# Nanobody substitutions at a helical site on TraR

The target was the conjugal transfer protein TraR from Gammaproteobacteria, possibly a single domain of it. The site spanned two helical stretches and a loop, with leucine-rich surface bordered by polar and charged side chains. Nothing was tested at the bench: all structures and binding effects were computed.

Target sequence: MNEQLKQQLHLQLQQMLESLLAQIAAQTSDVQVVELDQSRLGRLSRIDALQGQQMELETARRKQHQLQVIEGALLRINSDEYGSCFVCGEDIDLNRLMFDPTVTRCINCS

Starting nanobody (VHH): QVQLQESGGGLVQAGGSLRLSCAGSGRTSSVRIVAWFRQAPGKEREFVSSIDLLFGVTVYRDSVKGRFTIARDNAANAVYLQMNSLKPEDTAVYYCAARVSVTADMYWGQGTQVTVSS

Predicted starting complex, target first:
């Protein structure tokens, strides 16, 4: 992979990380554990509160995964391993890398 | 298991500068993201800036871009916030926060007062 293309993908990865960090910052408050006082909350209101907490947790897990994937690509971008399929060792198509620089498998091993 | 201590706040004239520092102690090697938040009287706490400690990528609230700079001070095991061109609307208590992961709770400092007079 030529050095100019590596620099371009490196910038893209940094921009992806910046965007993700901005999304994490927009999750601005502590995820408060909803304290459910069953004597004061109706059954439907308690169900809505628990559903909201689960959606927030799922969102955080997805962002944590996205963070790990971007970080892994950033660690690899400076190595000779970047752009090689993790499974078969063949070059990953450049159009796939230009679309998503975090991919680790060629189309045949996906 | 992470303790954070802010310093560097104070009173400054509009247009002036301050540098806040966030010193960490305890198990700081696992911290991934350090952020600054602020809270003005009668307002909700709001995000100011953050830095990813592994790659140094930074994020800023739009209203402080170009005036504030967040950076790591490796020699002091600290993160600082350089605040230039301060405005009265920057008056707030500034809090440092540290995050080990997106799914973990944040560790918070006690806060430091910044007051910008016109």
């Amino acid at each position: 992979m030529n050095e100019q293309l590596k620099q371009q993908l490196h910038l893209q990865l940094q921009q992806m990380l910046e965007s993700l960090l901005a999304q994490i910052a927009a999750q601005t408050s502590d995820v408060q554990v909803v304290e459910l006082d069953q004597s004061r909350l109706g059954r439907l209101s308690r169900i809505d509160a628990l559903q909201g907490q689960q959606m927030e947790l799922e969102t955080a897990r997805r962002k944590q995964h996205q963070l790990q994937v971007i970080e892994g690509a950033l660690l690899r971008i400076n190595s000779d391993e970047y752009g090689s399929c993790f499974v078969c060792g063949e070059d990953i198509d450049l159009n796939r890398l230009m679309f998503d620089p975090t991919v680790t498998r060629c189309i045949n091993c996906s | 298991q992470v303790q954070l201590q802010e310093s560097g706040g104070g009173l400054v004239q509009a247009g002036g500068s301050l540098r806040l520092s966030c010193a960490g102690s305890g198990r700081t090697s696992s911290v991934r993201i350090v952020a600054w938040f602020r809270q003005a009287p009668g307002k909700e706490r709001e995000f100011v800036s953050s830095i990813d400690l592994l790659f140094g990528v930074t994020v800023y609230r739009d209203s402080v871009k170009g005036r504030f700079t967040i950076a790591r001070d490796n020699a002091a095991n600290a993160v600082y916030l350089q605040m230039n061109s301060l405005k009265p609307e920057d008056t707030a208590v500034y809090y440092c926060a540290a995050r080990v992961s997106v799914t973990a709770d944040m560790y918070w400092g006690q806060g430091t007062q910044v007051t910008v007079s016109s």

Numbering is sequential along each chain, not by an antibody scheme. Each mutant was built on and compared with the parent, the best design at that point. All substitutions were in the nanobody.

## p.Arg32Leu and p.Ser101Pro

Arg32 in CDR1 formed a salt bridge with target Glu71, while Ser101 in CDR3 grazed target Gln64. Given leucine and proline here, the nanobody was predicted to bind far worse. No reliable pose emerged. Either the lost charge pair or a constrained CDR3 could have been responsible.

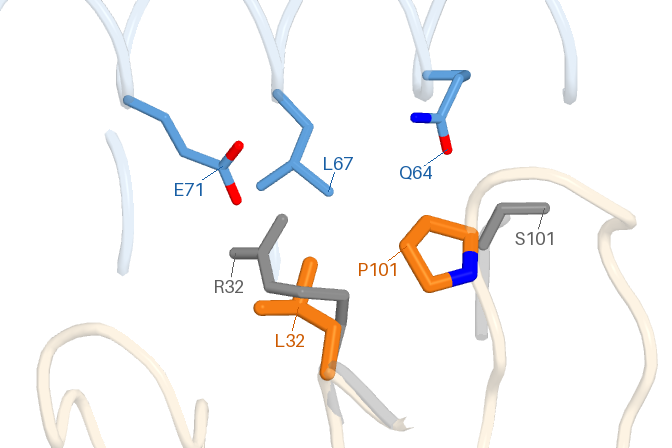
Substitutions p.Arg32Leu and p.Ser101Pro on the parent's pose near target Gln64, Leu67 and Glu71, with old side chains gray, new ones orange and target residues blue. The close-ups each come from a single predicted structure, whose polar contacts are dashed; the text follows the consensus of the predictions, so the two can differ.

## p.Phe55Pro and p.Val59Trp

In CDR2, Phe55 lay against target Leu17, Glu71, Leu74 and Leu75, and Val59 against Leu21 and Ala22. Predicted affinity fell sharply, and the mutant had no dependable placement. Proline may have left the leucines uncovered, or tryptophan may have crowded the helix.

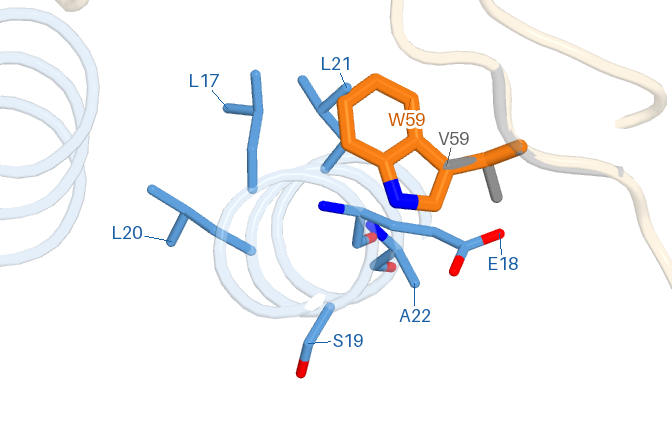
Substitution p.Val59Trp on the parent's pose, beside target Glu18, Leu21 and Ala22.

## p.Leu53Pro

Leu53 in CDR2 had no consistent contact with TraR. With proline, the modelled complex seemed more tightly bound, and this mutant became the parent. Pro53 made no lasting contact either, and neighbouring Asp52 left target Leu21. The contacts did not explain the gain, though proline may have steadied the loop.

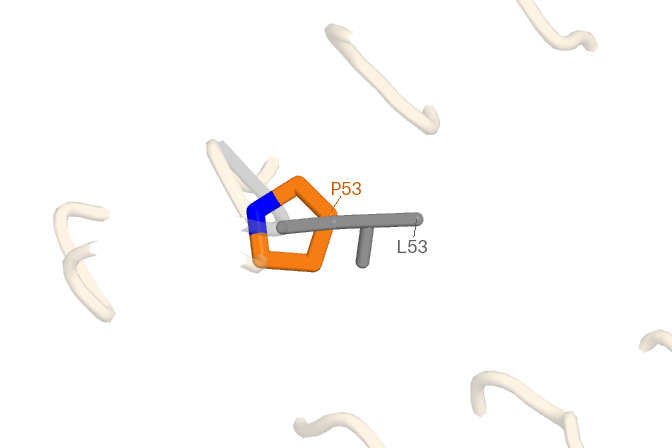
Substitution p.Leu53Pro, with no target residue close enough to draw.

## p.Val59Leu

Val59 rested on the helix at target Leu21 and Ala22. Leucine greatly decreased predicted affinity and left the binding geometry unresolved. Since it is just as hydrophobic, its extra length or different branching was the likelier problem.

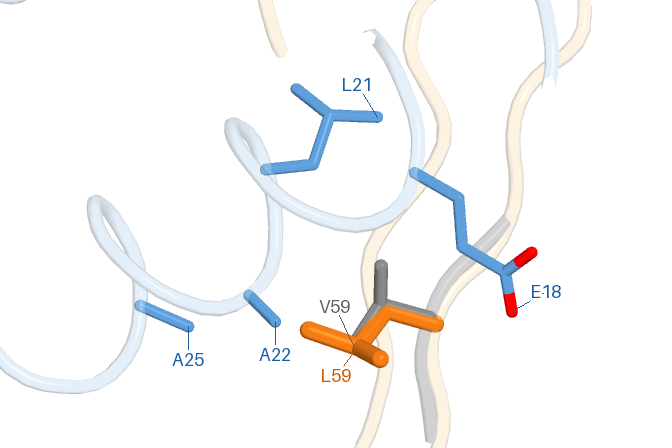
Substitution p.Val59Leu on the parent's pose, near target Leu21, Ala22 and Ala25.

## p.Phe55Tyr

Phe55 covered target Leu17, Leu74 and Leu75, alongside Glu71. Given tyrosine, the nanobody was expected to bind much worse. It found no convincing pose, perhaps because the added hydroxyl was hard to accommodate among leucines.

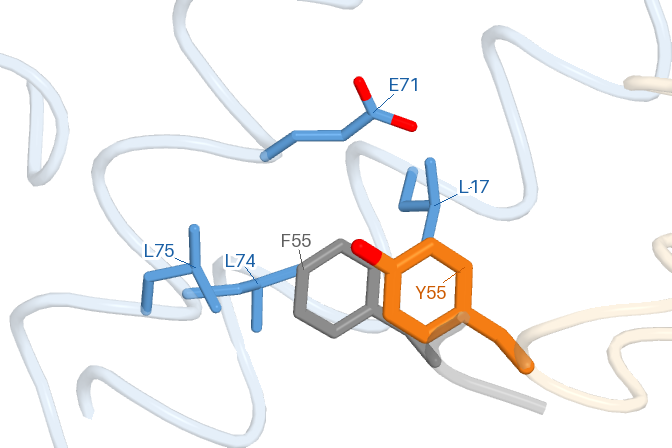
Substitution p.Phe55Tyr with target Leu17, Glu71, Leu74 and Leu75.

## p.Thr103Ala

Thr103 in CDR3 sat against target Ala60 and Arg61. For the alanine mutant, predicted affinity fell. Ala103 only brushed those residues and Leu57, suggesting that a methyl group was too small to maintain the packing.

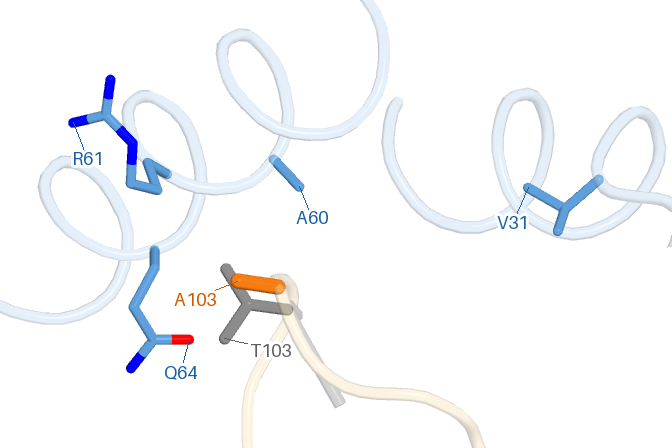
Substitution p.Thr103Ala near target Ala60, Arg61 and Gln64.

## p.Ile33Val

In the parent, Ile33 of CDR1 contacted target Leu21 and Ile24. With valine, the modelled complex seemed far more loosely bound, and its arrangement was uncertain. Removing a single carbon probably left a gap against this hydrophobic surface.

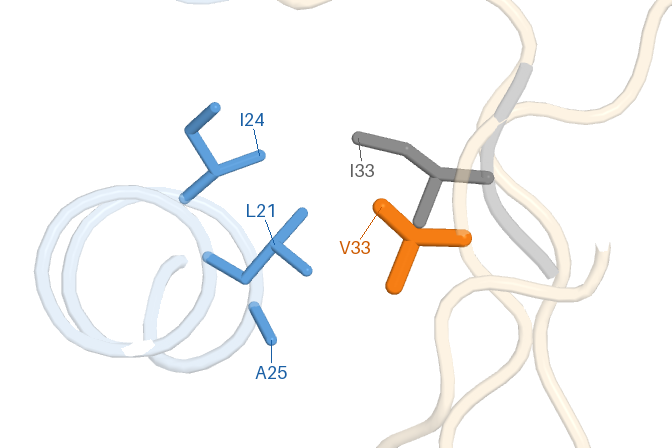
Substitution p.Ile33Val with target Leu21, Ile24 and Ala25.

## p.Thr103Ile and p.Asp105Leu

Thr103 leaned on target Ala60 and Arg61, while Asp105, also in CDR3, skimmed target Gln32. Together, isoleucine and leucine decreased predicted affinity. Ile103 kept the same partners, and Leu105 only grazed target Asp30. The added hydrophobic bulk apparently found little to bury, but the contacts did not explain the decline or single out either substitution.

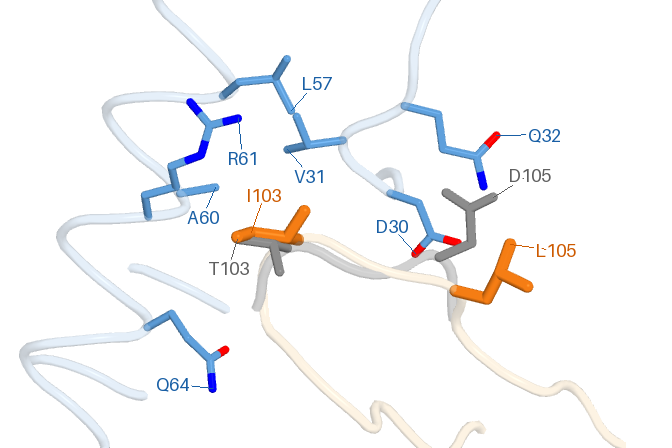
Substitutions p.Thr103Ile and p.Asp105Leu near target Asp30, Gln32, Ala60 and Arg61.

## p.Ile33Leu and p.Arg99Leu

Ile33 met target Leu21 and Ile24, and Arg99 in CDR3 also lay against Ile24. Given leucine at both positions, the nanobody was predicted to bind far worse, with no trustworthy pose. Altered branching at 33 or the loss of arginine's reach and charge could each have disturbed this shared patch.

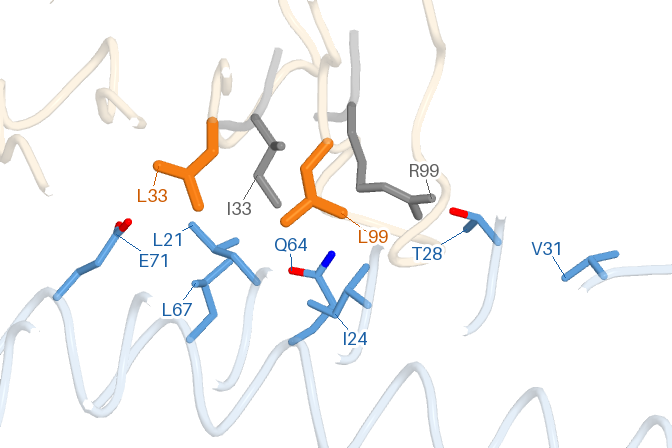
Substitutions p.Ile33Leu and p.Arg99Leu near target Leu21, Ile24 and Thr28.

## p.Arg32Tyr

Arg32 paired its positive charge with target Glu71. For the tyrosine mutant, computed affinity dropped steeply and no clear docking emerged. Tyrosine can donate a hydrogen bond, but a rigid, neutral ring was presumably a poor replacement for the salt bridge.

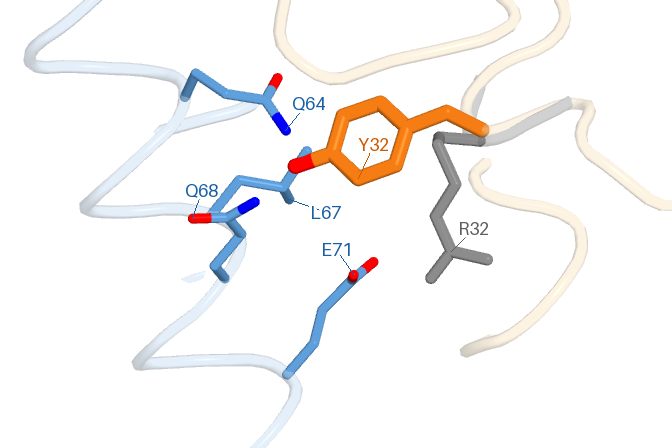
Substitution p.Arg32Tyr on the parent's pose, near target Leu67, Gln68 and Glu71.

## p.Phe55Lys

Phe55 contacted target Glu71 as well as the surrounding leucines. With lysine, the modelled complex seemed much looser and lacked a settled pose. Any attraction to the glutamate probably could not repay losing the ring and placing a charge among leucines.

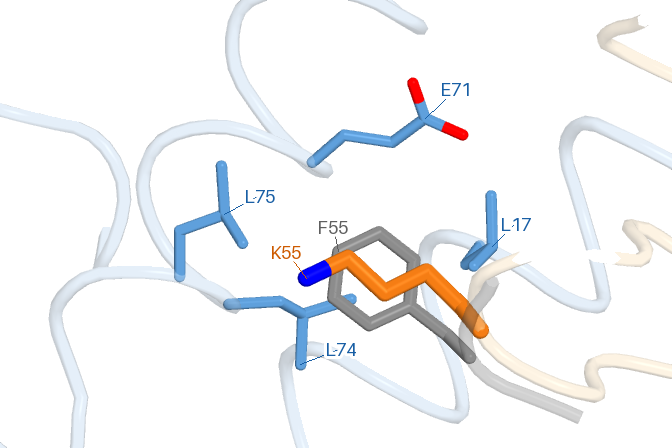
Substitution p.Phe55Lys on the parent's pose, with target Leu17, Glu71, Leu74 and Leu75.

## p.Arg32Asn

Arg32 reached across to the carboxylate of target Glu71. Asparagine decreased predicted affinity greatly, leaving the nanobody without a reliable position. Polarity alone seemed insufficient: like leucine and tyrosine, asparagine lacks arginine's charge and long, flexible reach.

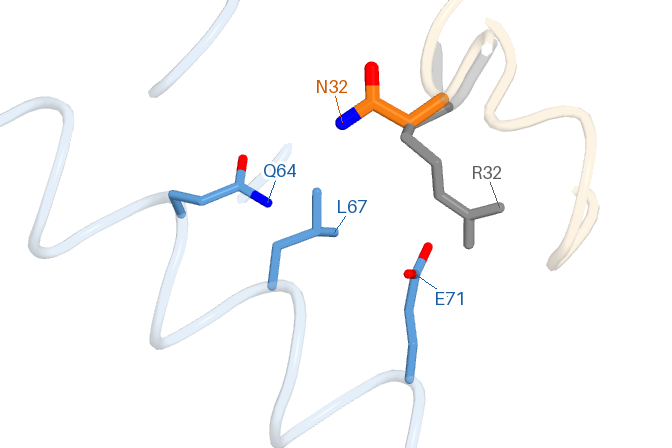
Substitution p.Arg32Asn on the parent's pose, near target Gln64, Leu67 and Glu71.

## p.Val57Trp

Val57 in CDR2 nestled against target Leu17, Glu18 and Leu21. Given tryptophan, the nanobody was expected to bind far worse. No credible pose was found, plausibly because the indole was too large for a spot so close to the helix.

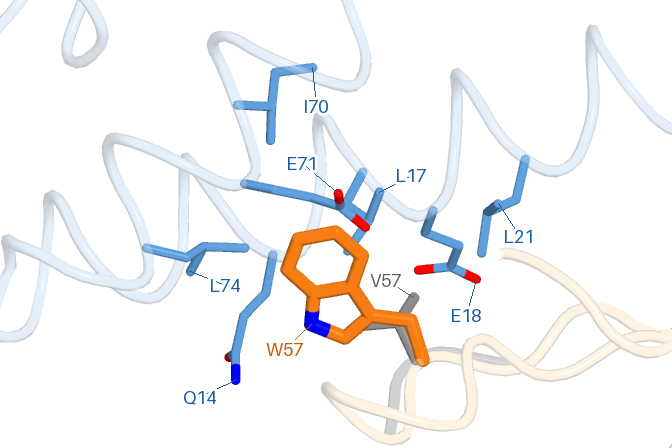
Substitution p.Val57Trp on the parent's pose, near target Leu17, Glu18, Leu21 and Leu74.

## p.Val57Ile

Isoleucine added one carbon where Val57 met target Leu17, Glu18 and Leu21. Predicted affinity fell sharply. Ile57 kept those partners and reached Gln14, but nanobody Asp52 lost the contact it had by then with target Leu17. Even this small enlargement may have displaced the neighbouring part of CDR2.

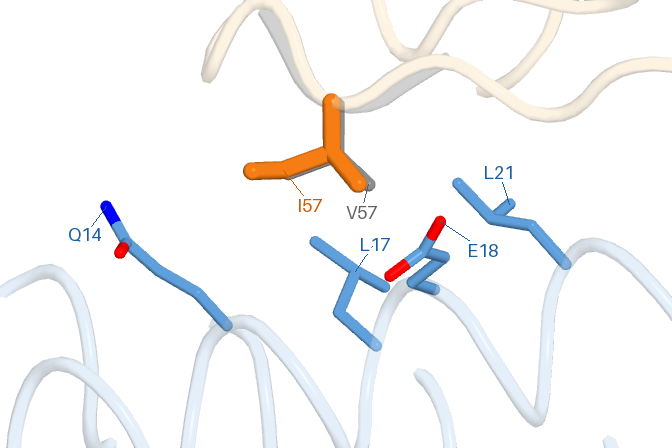
Substitution p.Val57Ile with target Gln14, Leu17, Glu18 and Leu21.

## p.Val102Thr

Val102 in CDR3 sat among target Ile24, Ala60, Lys63 and Gln64, its backbone hydrogen-bonded to Gln64. With threonine, the modelled complex seemed far more loosely bound and had no well-defined geometry. The two side chains are similar in shape, so burying a hydroxyl in place of a methyl was the likely cost.

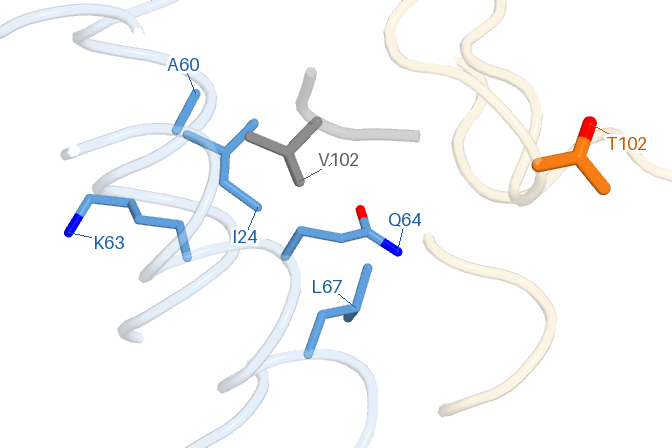
Substitution p.Val102Thr on the parent's pose, among target Ile24, Ala60, Lys63 and Gln64.

## p.Phe55His

Phe55 presented a nonpolar ring to target Leu17, Leu74 and Leu75, next to Glu71. Histidine greatly decreased predicted affinity and gave no dependable pose. Taken with tyrosine and lysine, this suggested that the patch needed a hydrocarbon side chain, and that aromaticity alone was not enough.

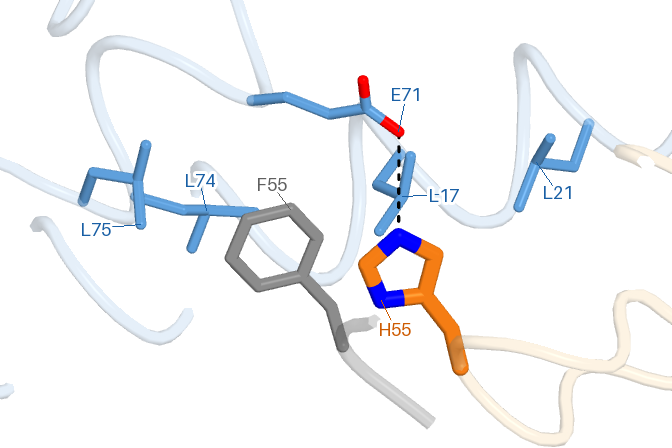
Substitution p.Phe55His with target Leu17, Leu21, Glu71, Leu74 and Leu75.

## p.Asp105Pro

Asp105 made only glancing contact with target Gln32. Given proline, the nanobody was predicted to bind better, and this mutant became the parent. Pro105 merely brushed target Asp30, but nanobody Ser101 gained a hydrogen bond to target Gln64. Proline may have favoured a useful CDR3 conformation. Removing a negative charge near Asp30 might also have helped, though the earlier leucine pairing had done that without a net gain.

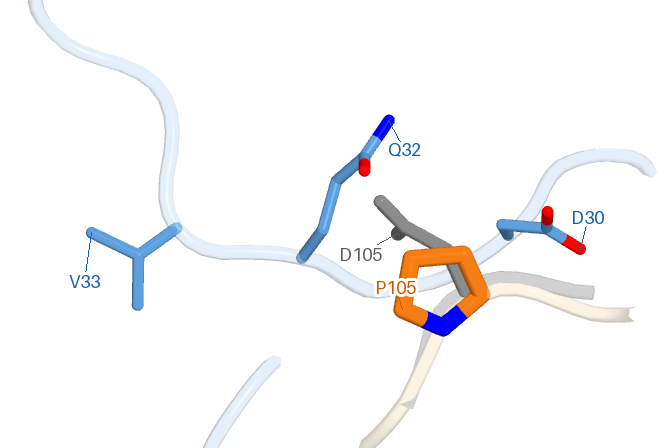
Substitution p.Asp105Pro near target Asp30, Gln32 and Val33.

## p.Asp52Asn and p.Ser101Arg

Asp52 touched target Leu17 and held its negative charge close to Glu71, while Ser101 hydrogen-bonded to target Gln64. For the double mutant, predicted affinity rose, and both substitutions were kept. Asn52 retained Leu17 and formed a hydrogen bond to Glu71, Arg101 only grazed Gln64, and nanobody Val59 gained contact with target Glu18. Exchanging repulsion for a hydrogen bond was an appealing explanation, but neither substitution was tried alone.

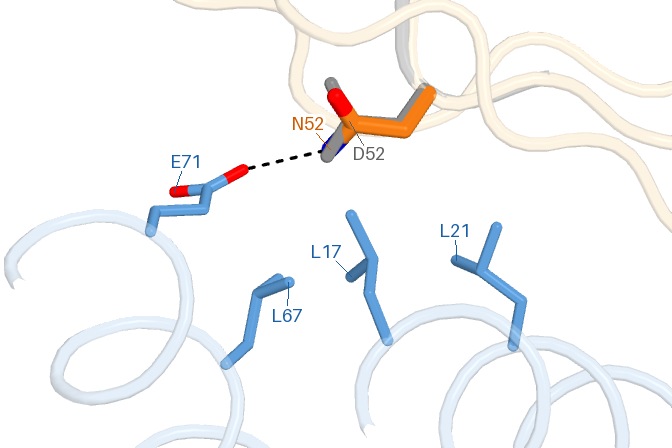
Substitution p.Asp52Asn with target Leu17, Leu21, Leu67 and Glu71.

## What TraR wants from a binder

The best design carried p.Asp52Asn, p.Leu53Pro, p.Ser101Arg and p.Asp105Pro. It was predicted to bind far better than the starting nanobody, with a confidently modelled interface.

Its sequence: QVQLQESGGGLVQAGGSLRLSCAGSGRTSSVRIVAWFRQAPGKEREFVSSINPLFGVTVYRDSVKGRFTIARDNAANAVYLQMNSLKPEDTAVYYCAARVRVTAPMYWGQGTQVTVSS

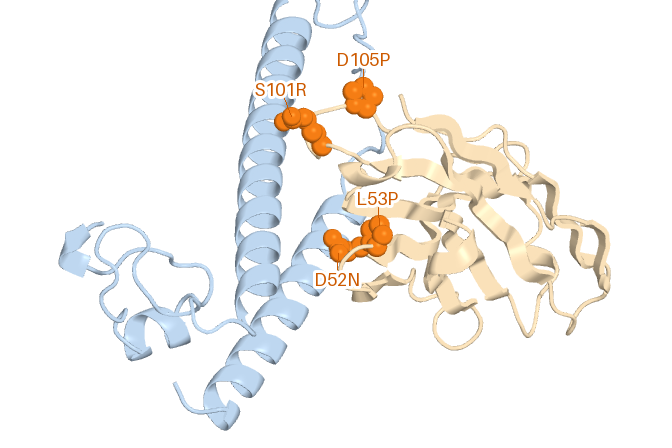
The whole final complex, with TraR pale blue, the nanobody pale orange and side chains that differ from the start as orange spheres.

The predictions favoured closely fitted nonpolar side chains at the core: Phe55 on target Leu17, Leu74 and Leu75, Ile33 on Leu21 and Ile24, Val57 and Val59 along the helix around Leu21, and Val102 between Ile24 and the Ala60 to Gln64 stretch. At 103, threonine did better than alanine against target Ala60 and Arg61. Framework Phe47 on target Ala25 and Arg99 on Ile24 also contributed contacts, though neither was varied alone.

Around target Glu71, the models favoured the long, positive Arg32 and, more tentatively, a neutral hydrogen-bond donor at 52. They disfavoured added polarity at 55 or 102, extra bulk at 57 or 59, shortening at 33 and losing the arginine at 32. The predicted gains came from prolines at loop positions with little target contact and from the pair that removed an acid beside Glu71, all with the hydrophobic core left intact.